Biochemist: The target is a DUF1801 domain-containing protein from an Actinomycetes bacterium: MTVIDDFLVGVKEPQRSVLLELRKVILEFIPDAEECISYNLPCFKVDGKGIAGFDAYKNHNSYFPFSGHVFQELTSELEGYTFTKGSLHFSKDECLPRDLVKRLIEVRLAQAF

The starting antibody Fv, numbered sequentially along each chain, is: VH: QVQLKESGPGLVAPSQSLSITCTVSGFSLRYQFFNWVRQPPGKGLEWLGMIFNPGLTDYNSALKSRLSISKDNSKSQVFLKMNSLHTDDTARYYCAREVKSHFEYWGQGTTLTVSS VL: DIQMTQSPASLSASVGETVTITCRASGNVNNILAWYQQKQGKSPQLLVYYASNLADGVPSRFSGSGSGTQYSLKINSLQPEDFGSYYCQHLYRYPLTFGGGTKLEIK

A model of the two together, with the target as the first chain:
């Protein structure tokens, strides 16, 4: 049905369930987002702009804000997380907190719109 | 030419509910942050809440149990609803469009008086 | 929630003077701070965004500065049309909050 559903079929547990939960949380905040695959990973677009994305790796999951300027505004909220300018790592076994996902999306949208 | 215009009932009795409408023109309502702000007579500005879409709203912490913000993109309208009014809710109510983390466009405001 | 403490609450100055209004945030707002002017009976108007960027059409005698938790609005060479109220606002995270305001009177 969606390209992200197809992507997740190929992801092993526990990461498949964790990323399904993250997808659900993202769509709570941007329910009319276009789901697509961009740079070979799931992406959620609003008005053609990439707002959120994720991927599974061997030892962690990653969240992508599709902007190098989101995490620098969230340093205190991201204390305890490993991140680069474009990638926030999180556990294979546990989804990002809902309030943090809301915050990540709000910051990205506030910069883009 | 971006324009925002608030309209509301003017006078409401205590314990009743308020509905104020912000009608916008000059741009699409879709994919925009809208905020409500009020100002009691002779006092400062108080932020009430924000809507981007129905799934993404935020409210003033002290007022959130009484507030609801919604919008209708097809009518170019944003709505503020407030329940259980008291006389302290008497104020001028503004809608504002937030653009890249600042309120660039404001309506002229509409006055609400809560009096028995 | 982050609160903004604005000072002074009121200020009286002569045309040609320089004045400074300050805002202190209860937590870091990362320069995501705006200043507004409100003339009596009118809606607020944006003066400064991102702590130091002047909005279009705002005279260069206005300037914003600061970082972290401390921010200022400076008005050089006051003009009669600068009379009114001034508010800071952080937009770093929801809920958003305004400072208490500064009423500027020109003598």
């Amino acid at each position: 049905m969606t390209v992200i559903d197809d992507f997740l079929v190929g992801v092993k547990e526990p990461q498949r369930s964790v990323l399904l939960e993250l997808r659900k949380v993202i769509l709570e905040f941007i329910p009319d987002a276009e789901e697509c695959i961009s740079y070979n990973l799931p992406c959620f677009k609003v008005d053609g702009k990439g707002i959120a994305g994720f991927d599974a790796y061997k030892n962690h999951n990653s969240y992508f804000p599709f902007s190098g300027h989101v995490f620098q505004e969230l340093t205190s909220e991201l204390e305890g997380y490993t991140f680069t300018k474009g990638s926030l790592h999180f556990s294979k076994d546990e989804c990002l907190p809902r309030d943090l996902v809301k915050r990540l999306i709000e910051v990205r949208l506030a910069q883009a719109f | 030419q971006v324009q925002l215009k608030e309209s509301g009932p003017g006078l409401v009795a205590p314990s009743q509910s308020l509905s104020i409408t912000c009608t916008v023109s000059g741009f699409s309502l879709r994919y925009q942050f809208f905020n409500w702000v009020r100002q009691p007579p002779g006092k400062g500005l108080e932020w009430l809440g924000m809507i981007f879409n129905p799934g993404l709203t935020d409210y003033n912490s002290a007022l959130k149990s009484r507030l609801s913000i919604s919008k209708d993109n097809s009518k170019s309208q944003v709505f503020l609803k407030m329940n259980s009014l008291h006389t302290d809710d008497t104020a001028r109510y503004y809608c504002a469009r937030e653009v890249k983390s600042h309120f660039e466009y404001w309506g002229q405001g509409t006055t609400l008086t809560v009096s028995s | 929630d982050i609160q903004m403490t604005q000072s002074p609450a009121s200020l009286s100055a002569s045309v040609g003077e320089t004045v400074t209004i300050t805002c202190r945030a209860s937590g870091n707002v990362n320069n995501i701070l705006a200043w507004y002017q409100q003339k009596q009976g009118k809606s607020p108007q944006l003066l400064v965004y991102y702590a130091s960027n002047l909005a279009d059409g705002v005279p260069s005698r206005f300037s914003g500065s600061g970082s972290g938790t401390q921010y200022s609005l400076k008005i050089n060479s006051l003009q009669p049309e600068d009379f009114g109220s001034y508010y800071c606002q952080h937009l770093y995270r929801y809920p958003l909050t305004f400072g208490g305001g500064t009423k500027l009177e020109i003598k």

Structural biologist: All structures and binding outcomes here are predictions, untested by experiment.

Biochemist: What does heavy S101Q do in CDR-H3?

Structural biologist: Predicted binding is improved. Serine only grazes target A110, whereas glutamine rests against it, so the extra reach probably helps. This candidate becomes the incumbent.

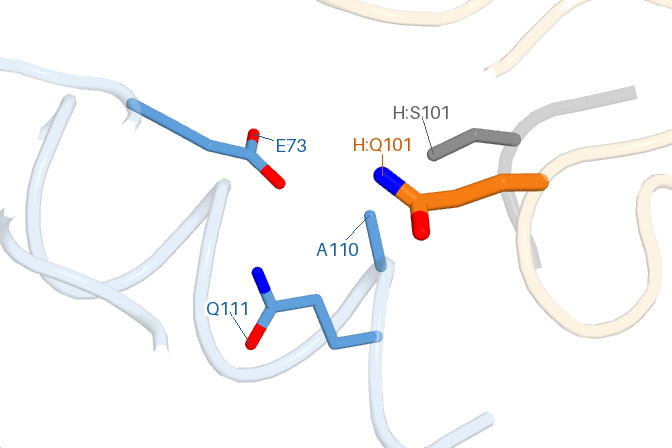
Heavy S101Q, old side chain gray and new orange, with target E73, A110 and Q111 in blue. Only one of the repeated predictions is pictured each time, with dashes for its possible hydrogen bonds; the text goes by what most predictions agree on, which may be fewer bonds.

Biochemist: And heavy Q101G + light Y92V?

Structural biologist: The pair is predicted to destabilize the complex. Glycine gives up most of the contact with target A110, while valine in CDR-L3 still meets target E73. Lost bulk at either site could be responsible.

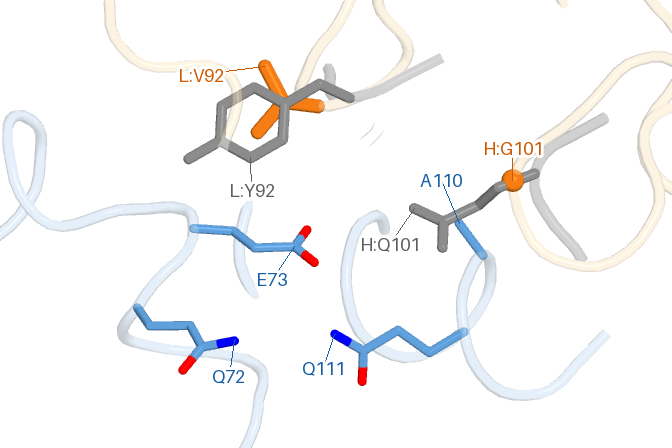
Heavy Q101G + light Y92V near target Q72, E73, A110 and Q111.

Biochemist: What about heavy Y31F + heavy L56Y?

Structural biologist: Predicted binding is greatly reduced. In the incumbent, Y31 in CDR-H1 lies against target V46, D47 and F113, and L56 in CDR-H2 against target F29, K102 and E106. The candidate cannot be placed reliably, so its contacts cannot tell us why.

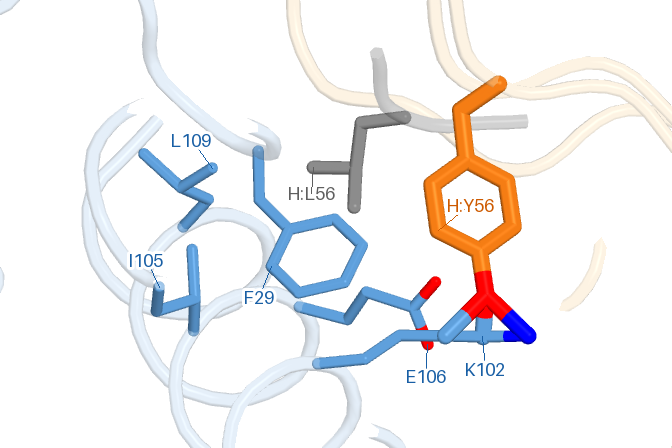
Heavy L56Y with target F29, K102 and E106.

Biochemist: How does heavy G55L + light R93L fare?

Structural biologist: Predicted binding is essentially unchanged, so the incumbent stays. The CDR-H2 leucine reaches target E28. The CDR-L3 leucine trades arginine's salt bridge to target E77 for contact with target L74, and removes a positive charge near target R103. Gains and losses may cancel.

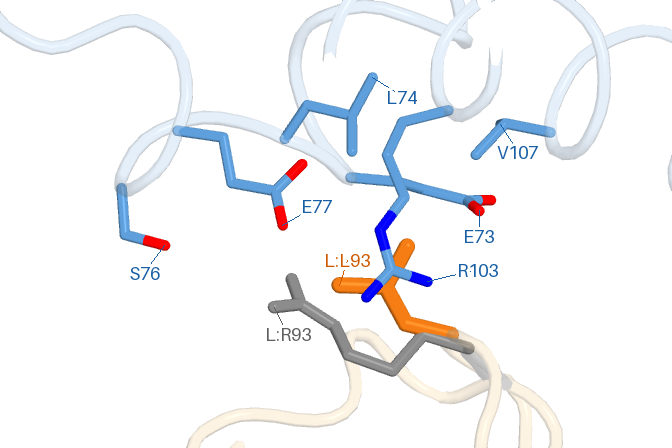
Light R93L with target L74, E77 and R103.

Biochemist: And heavy Y31W + heavy F33W + light Y94A?

Structural biologist: These are predicted to destabilize the complex severely. Heavy F33 in CDR-H1 normally covers target L109, A110 and F113, and light Y94 in CDR-L3 leans on target E106. With no trustworthy placement for the candidate, no single mutation can be blamed.

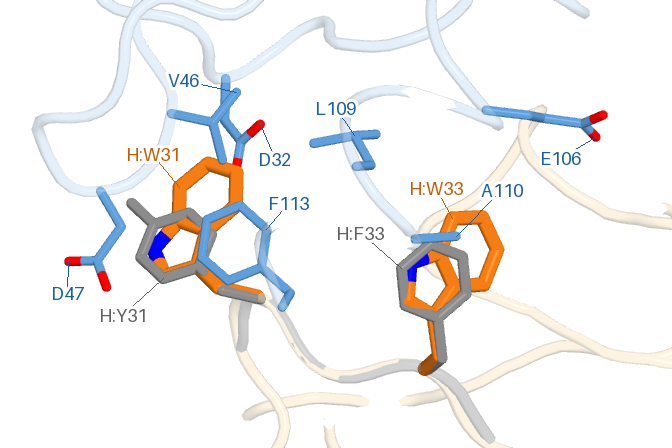
Heavy Y31W + heavy F33W, overlaid on the incumbent's pose, near target V46, L109 and F113.

Biochemist: What follows from heavy R30P + heavy F52H + light Y92H?

Structural biologist: Predicted binding is sharply reduced. Heavy F52 in CDR-H2 spans target V46, L109 and F113, but histidine keeps only L109, plausibly because a smaller, polar ring suits this hydrophobic patch poorly. Proline in CDR-H1 loses a faint contact with target D32, while light H92 still meets target E73.

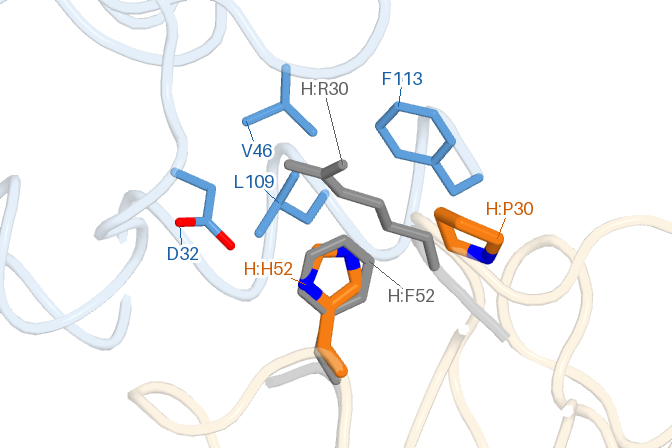
Heavy R30P + heavy F52H with target D32, V46, L109 and F113.

Biochemist: And heavy R30S + light R93D?

Structural biologist: Again, predicted binding is greatly reduced. Neither new residue keeps a stable contact, the antibody shifts, and heavy F33 leaves target F113. Aspartate may be repelled by target E77, arginine's former partner, though the heavy mutation could contribute.

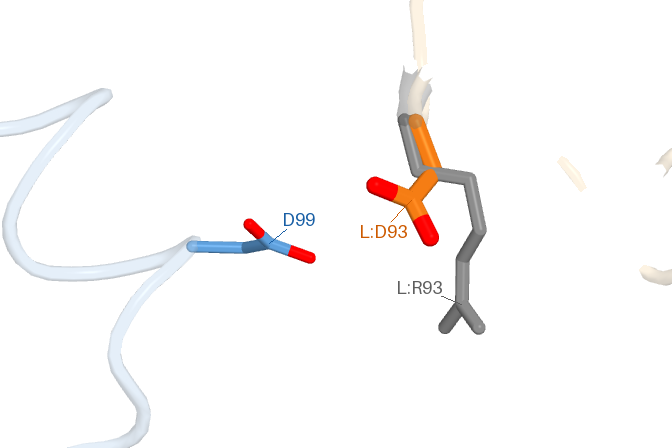
Light R93D near target D99, with the incumbent overlaid on the new pose.

Biochemist: What about heavy L56I alone?

Structural biologist: Predicted binding is about the same, and the incumbent stays. Isoleucine retains target F29 and E106 and exchanges K102 for L109. Either branched hydrophobic side chain seems to fit.

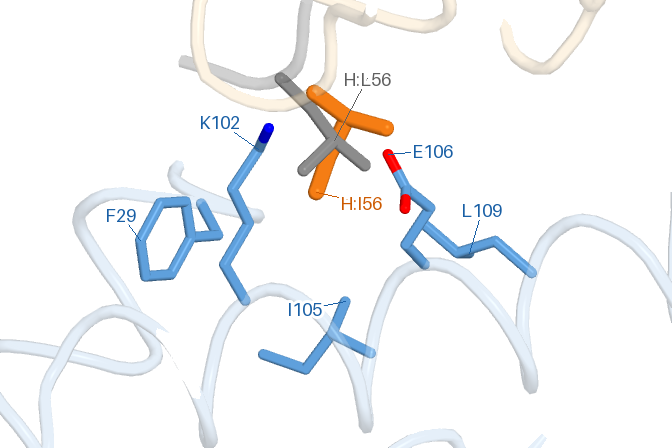
Heavy L56I with target F29, K102, E106 and L109.

Biochemist: And heavy Y31W + heavy G55Q?

Structural biologist: Together they leave predicted binding unchanged and are not kept. Tryptophan covers target V46, D47 and F113 as tyrosine does, and glutamine reaches target E28. That suggests the earlier trouble with tryptophans involved heavy F33W or light Y94A.

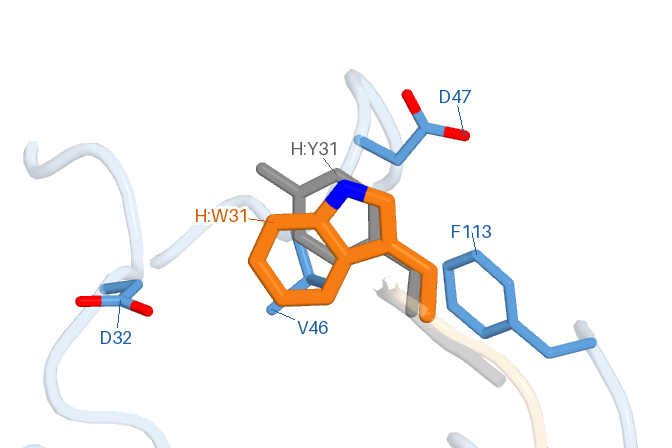
Heavy Y31W with target V46, D47 and F113.

Biochemist: How about heavy G55A + heavy L56S?

Structural biologist: This candidate is predicted to destabilize the complex strongly. Alanine settles against target F29, but serine abandons leucine's packing for a hydrogen bond to target E106. That bond probably cannot repay the lost hydrophobic burial.

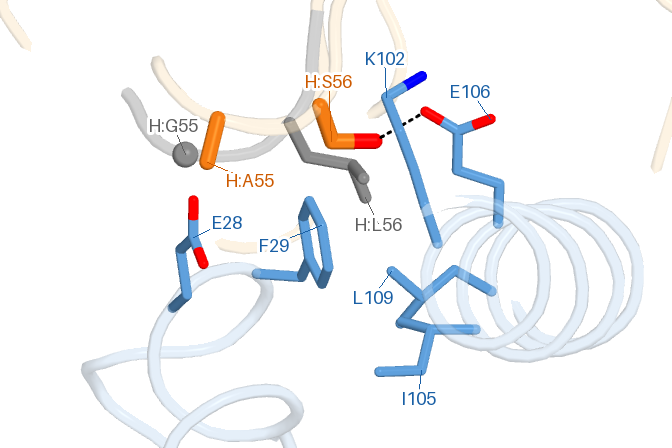
Heavy G55A + heavy L56S with target F29, K102 and E106.

Biochemist: And heavy D58G + light I32K + light R93I?

Structural biologist: Predicted binding is reduced. Lysine in CDR-L1 turns a packing contact with target E73 into a salt bridge. However, glycine in CDR-H2 loses the bridge to target K102, and isoleucine loses the one to target E77. Heavy T57 and light Y92 also shed contacts, so the losses may outweigh the gain.

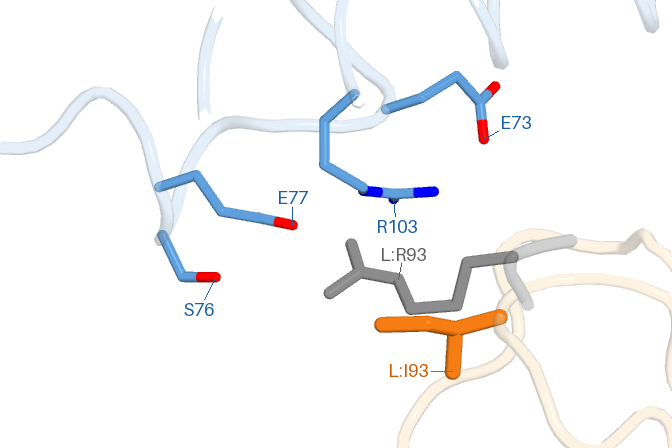
Light R93I with target E73, E77 and R103.

Biochemist: What does heavy E98Q + heavy Q101F + light R93K do?

Structural biologist: It is predicted to destabilize the complex. Phenylalanine touches target A110 and Q111, while glutamine, also in CDR-H3, remains peripheral. Lysine keeps arginine's charge but not its salt bridge to target E77, and heavy F33 slips off target F113. Either loss might matter.

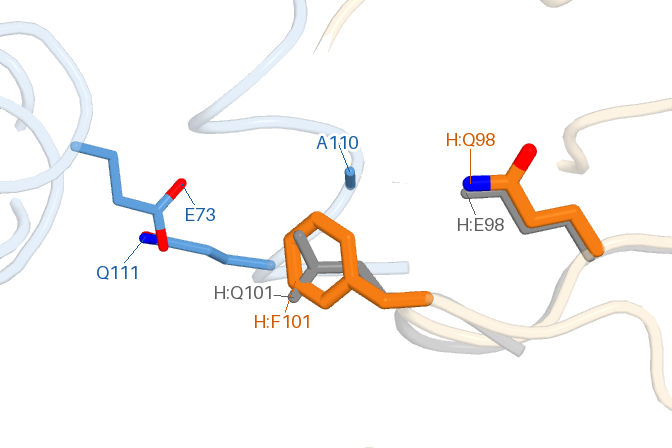
Heavy E98Q + heavy Q101F near target E73, A110 and Q111.

Biochemist: And heavy Y31F by itself?

Structural biologist: Predicted binding is drastically reduced, and no dependable binding arrangement emerges. Removing just the hydroxyl is enough, so the earlier pairing says little about heavy L56Y. Tyrosine and tryptophan both offer a polar group, perhaps useful beside target D47, but no modelled hydrogen bond confirms this.

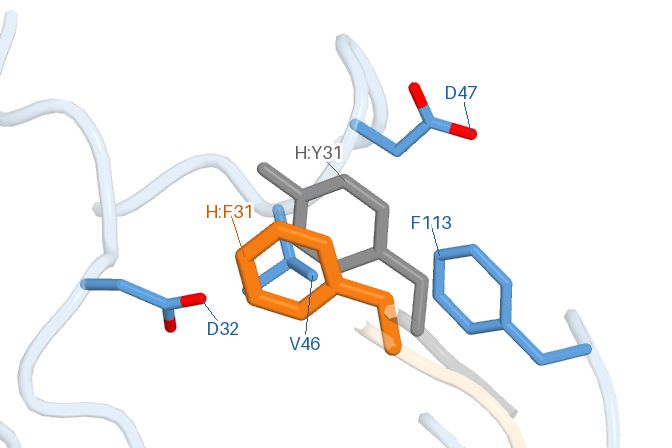
Heavy Y31F, overlaid on the incumbent's pose, near target V46, D47 and F113.

Biochemist: What about heavy Q32K + heavy T57I?

Structural biologist: Predicted binding is improved, making this the incumbent. Position 32 in CDR-H1 has no lasting target contact before or after, and position 57 in CDR-H2 loses its backbone hydrogen bond to target K102. The contacts do not explain the gain.

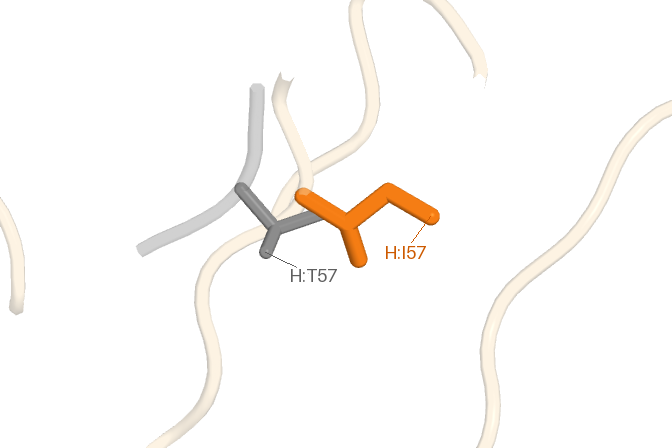
Heavy T57I, with no target residue close enough to draw.

Biochemist: And heavy G55A + heavy L56I + light N30L?

Structural biologist: They are predicted to stabilize the complex and are carried forward. Alanine joins isoleucine against target F29, and leucine in CDR-L1 rests on target E73, which asparagine only brushes. Added packing may outweigh lost contacts, including heavy D58's salt bridge and light Y94's contact with target E106. Alanine's presence here also points to serine as the earlier liability.

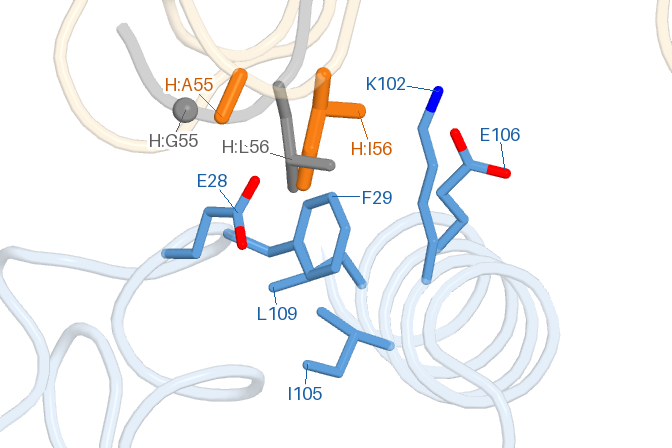
Heavy G55A + heavy L56I with target F29, K102 and E106.

Biochemist: How does heavy E98M + light L91F compare?

Structural biologist: Predicted binding is effectively unchanged, so the incumbent stays. Methionine makes firmer contact with target A110, and phenylalanine in CDR-L3 newly skims target E73. Heavy D58 regains its salt bridge, but light Y92 loses a hydrogen bond to target E73's backbone.

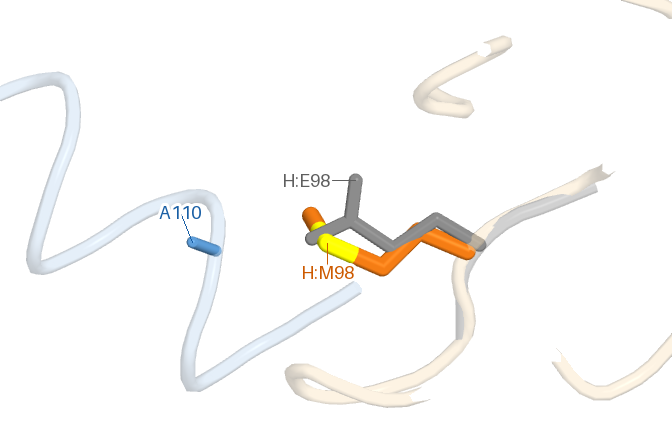
Heavy E98M beside target A110.

Biochemist: Which design comes out best?

Structural biologist: The one carrying heavy Q32K + G55A + L56I + T57I + S101Q and light N30L. Its predicted binding is greatly improved over the start, with a confidently modelled interface.

Its sequence is: VH: QVQLKESGPGLVAPSQSLSITCTVSGFSLRYKFFNWVRQPPGKGLEWLGMIFNPAIIDYNSALKSRLSISKDNSKSQVFLKMNSLHTDDTARYYCAREVKQHFEYWGQGTTLTVSS VL: DIQMTQSPASLSASVGETVTITCRASGNVLNILAWYQQKQGKSPQLLVYYASNLADGVPSRFSGSGSGTQYSLKINSLQPEDFGSYYCQHLYRYPLTFGGGTKLEIK

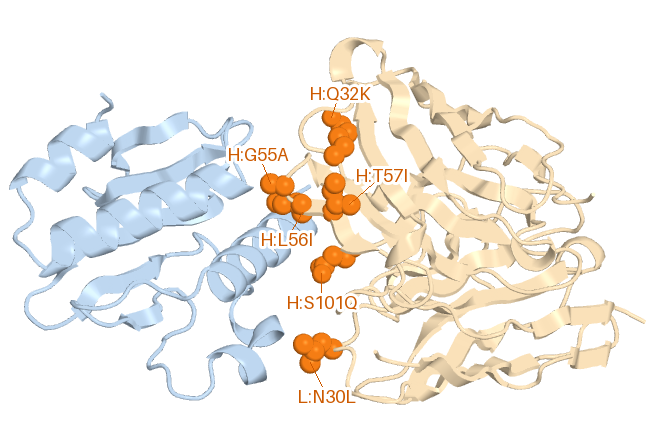
The final complex, target pale blue and antibody pale orange, with mutated side chains as orange spheres.

Biochemist: So what does this target want?

Structural biologist: The predictions favor aromatic cover for target V46, L109, A110 and F113: phenylalanines at heavy 33 and 52, and tyrosine, or possibly tryptophan, at heavy 31. Target F29 suits a branched hydrophobic residue at heavy 56, with alanine fitting at heavy 55. Glutamine at heavy 101 reaches target A110, the one gain traced to a single mutation.

Around target E73, they favor packing from light L30, I32 and Y92. Light R93 pairs with target E77, though leucine is tolerated in one combination. Heavy R30 forms a salt bridge with target D32, while heavy N53 and K100 hydrogen-bond to the target's backbone.

The clearest mutation to avoid is heavy Y31F. On evidence from combinations only, the predictions also disfavor serine at heavy 56, histidine at heavy 52 and a negative charge at light 93.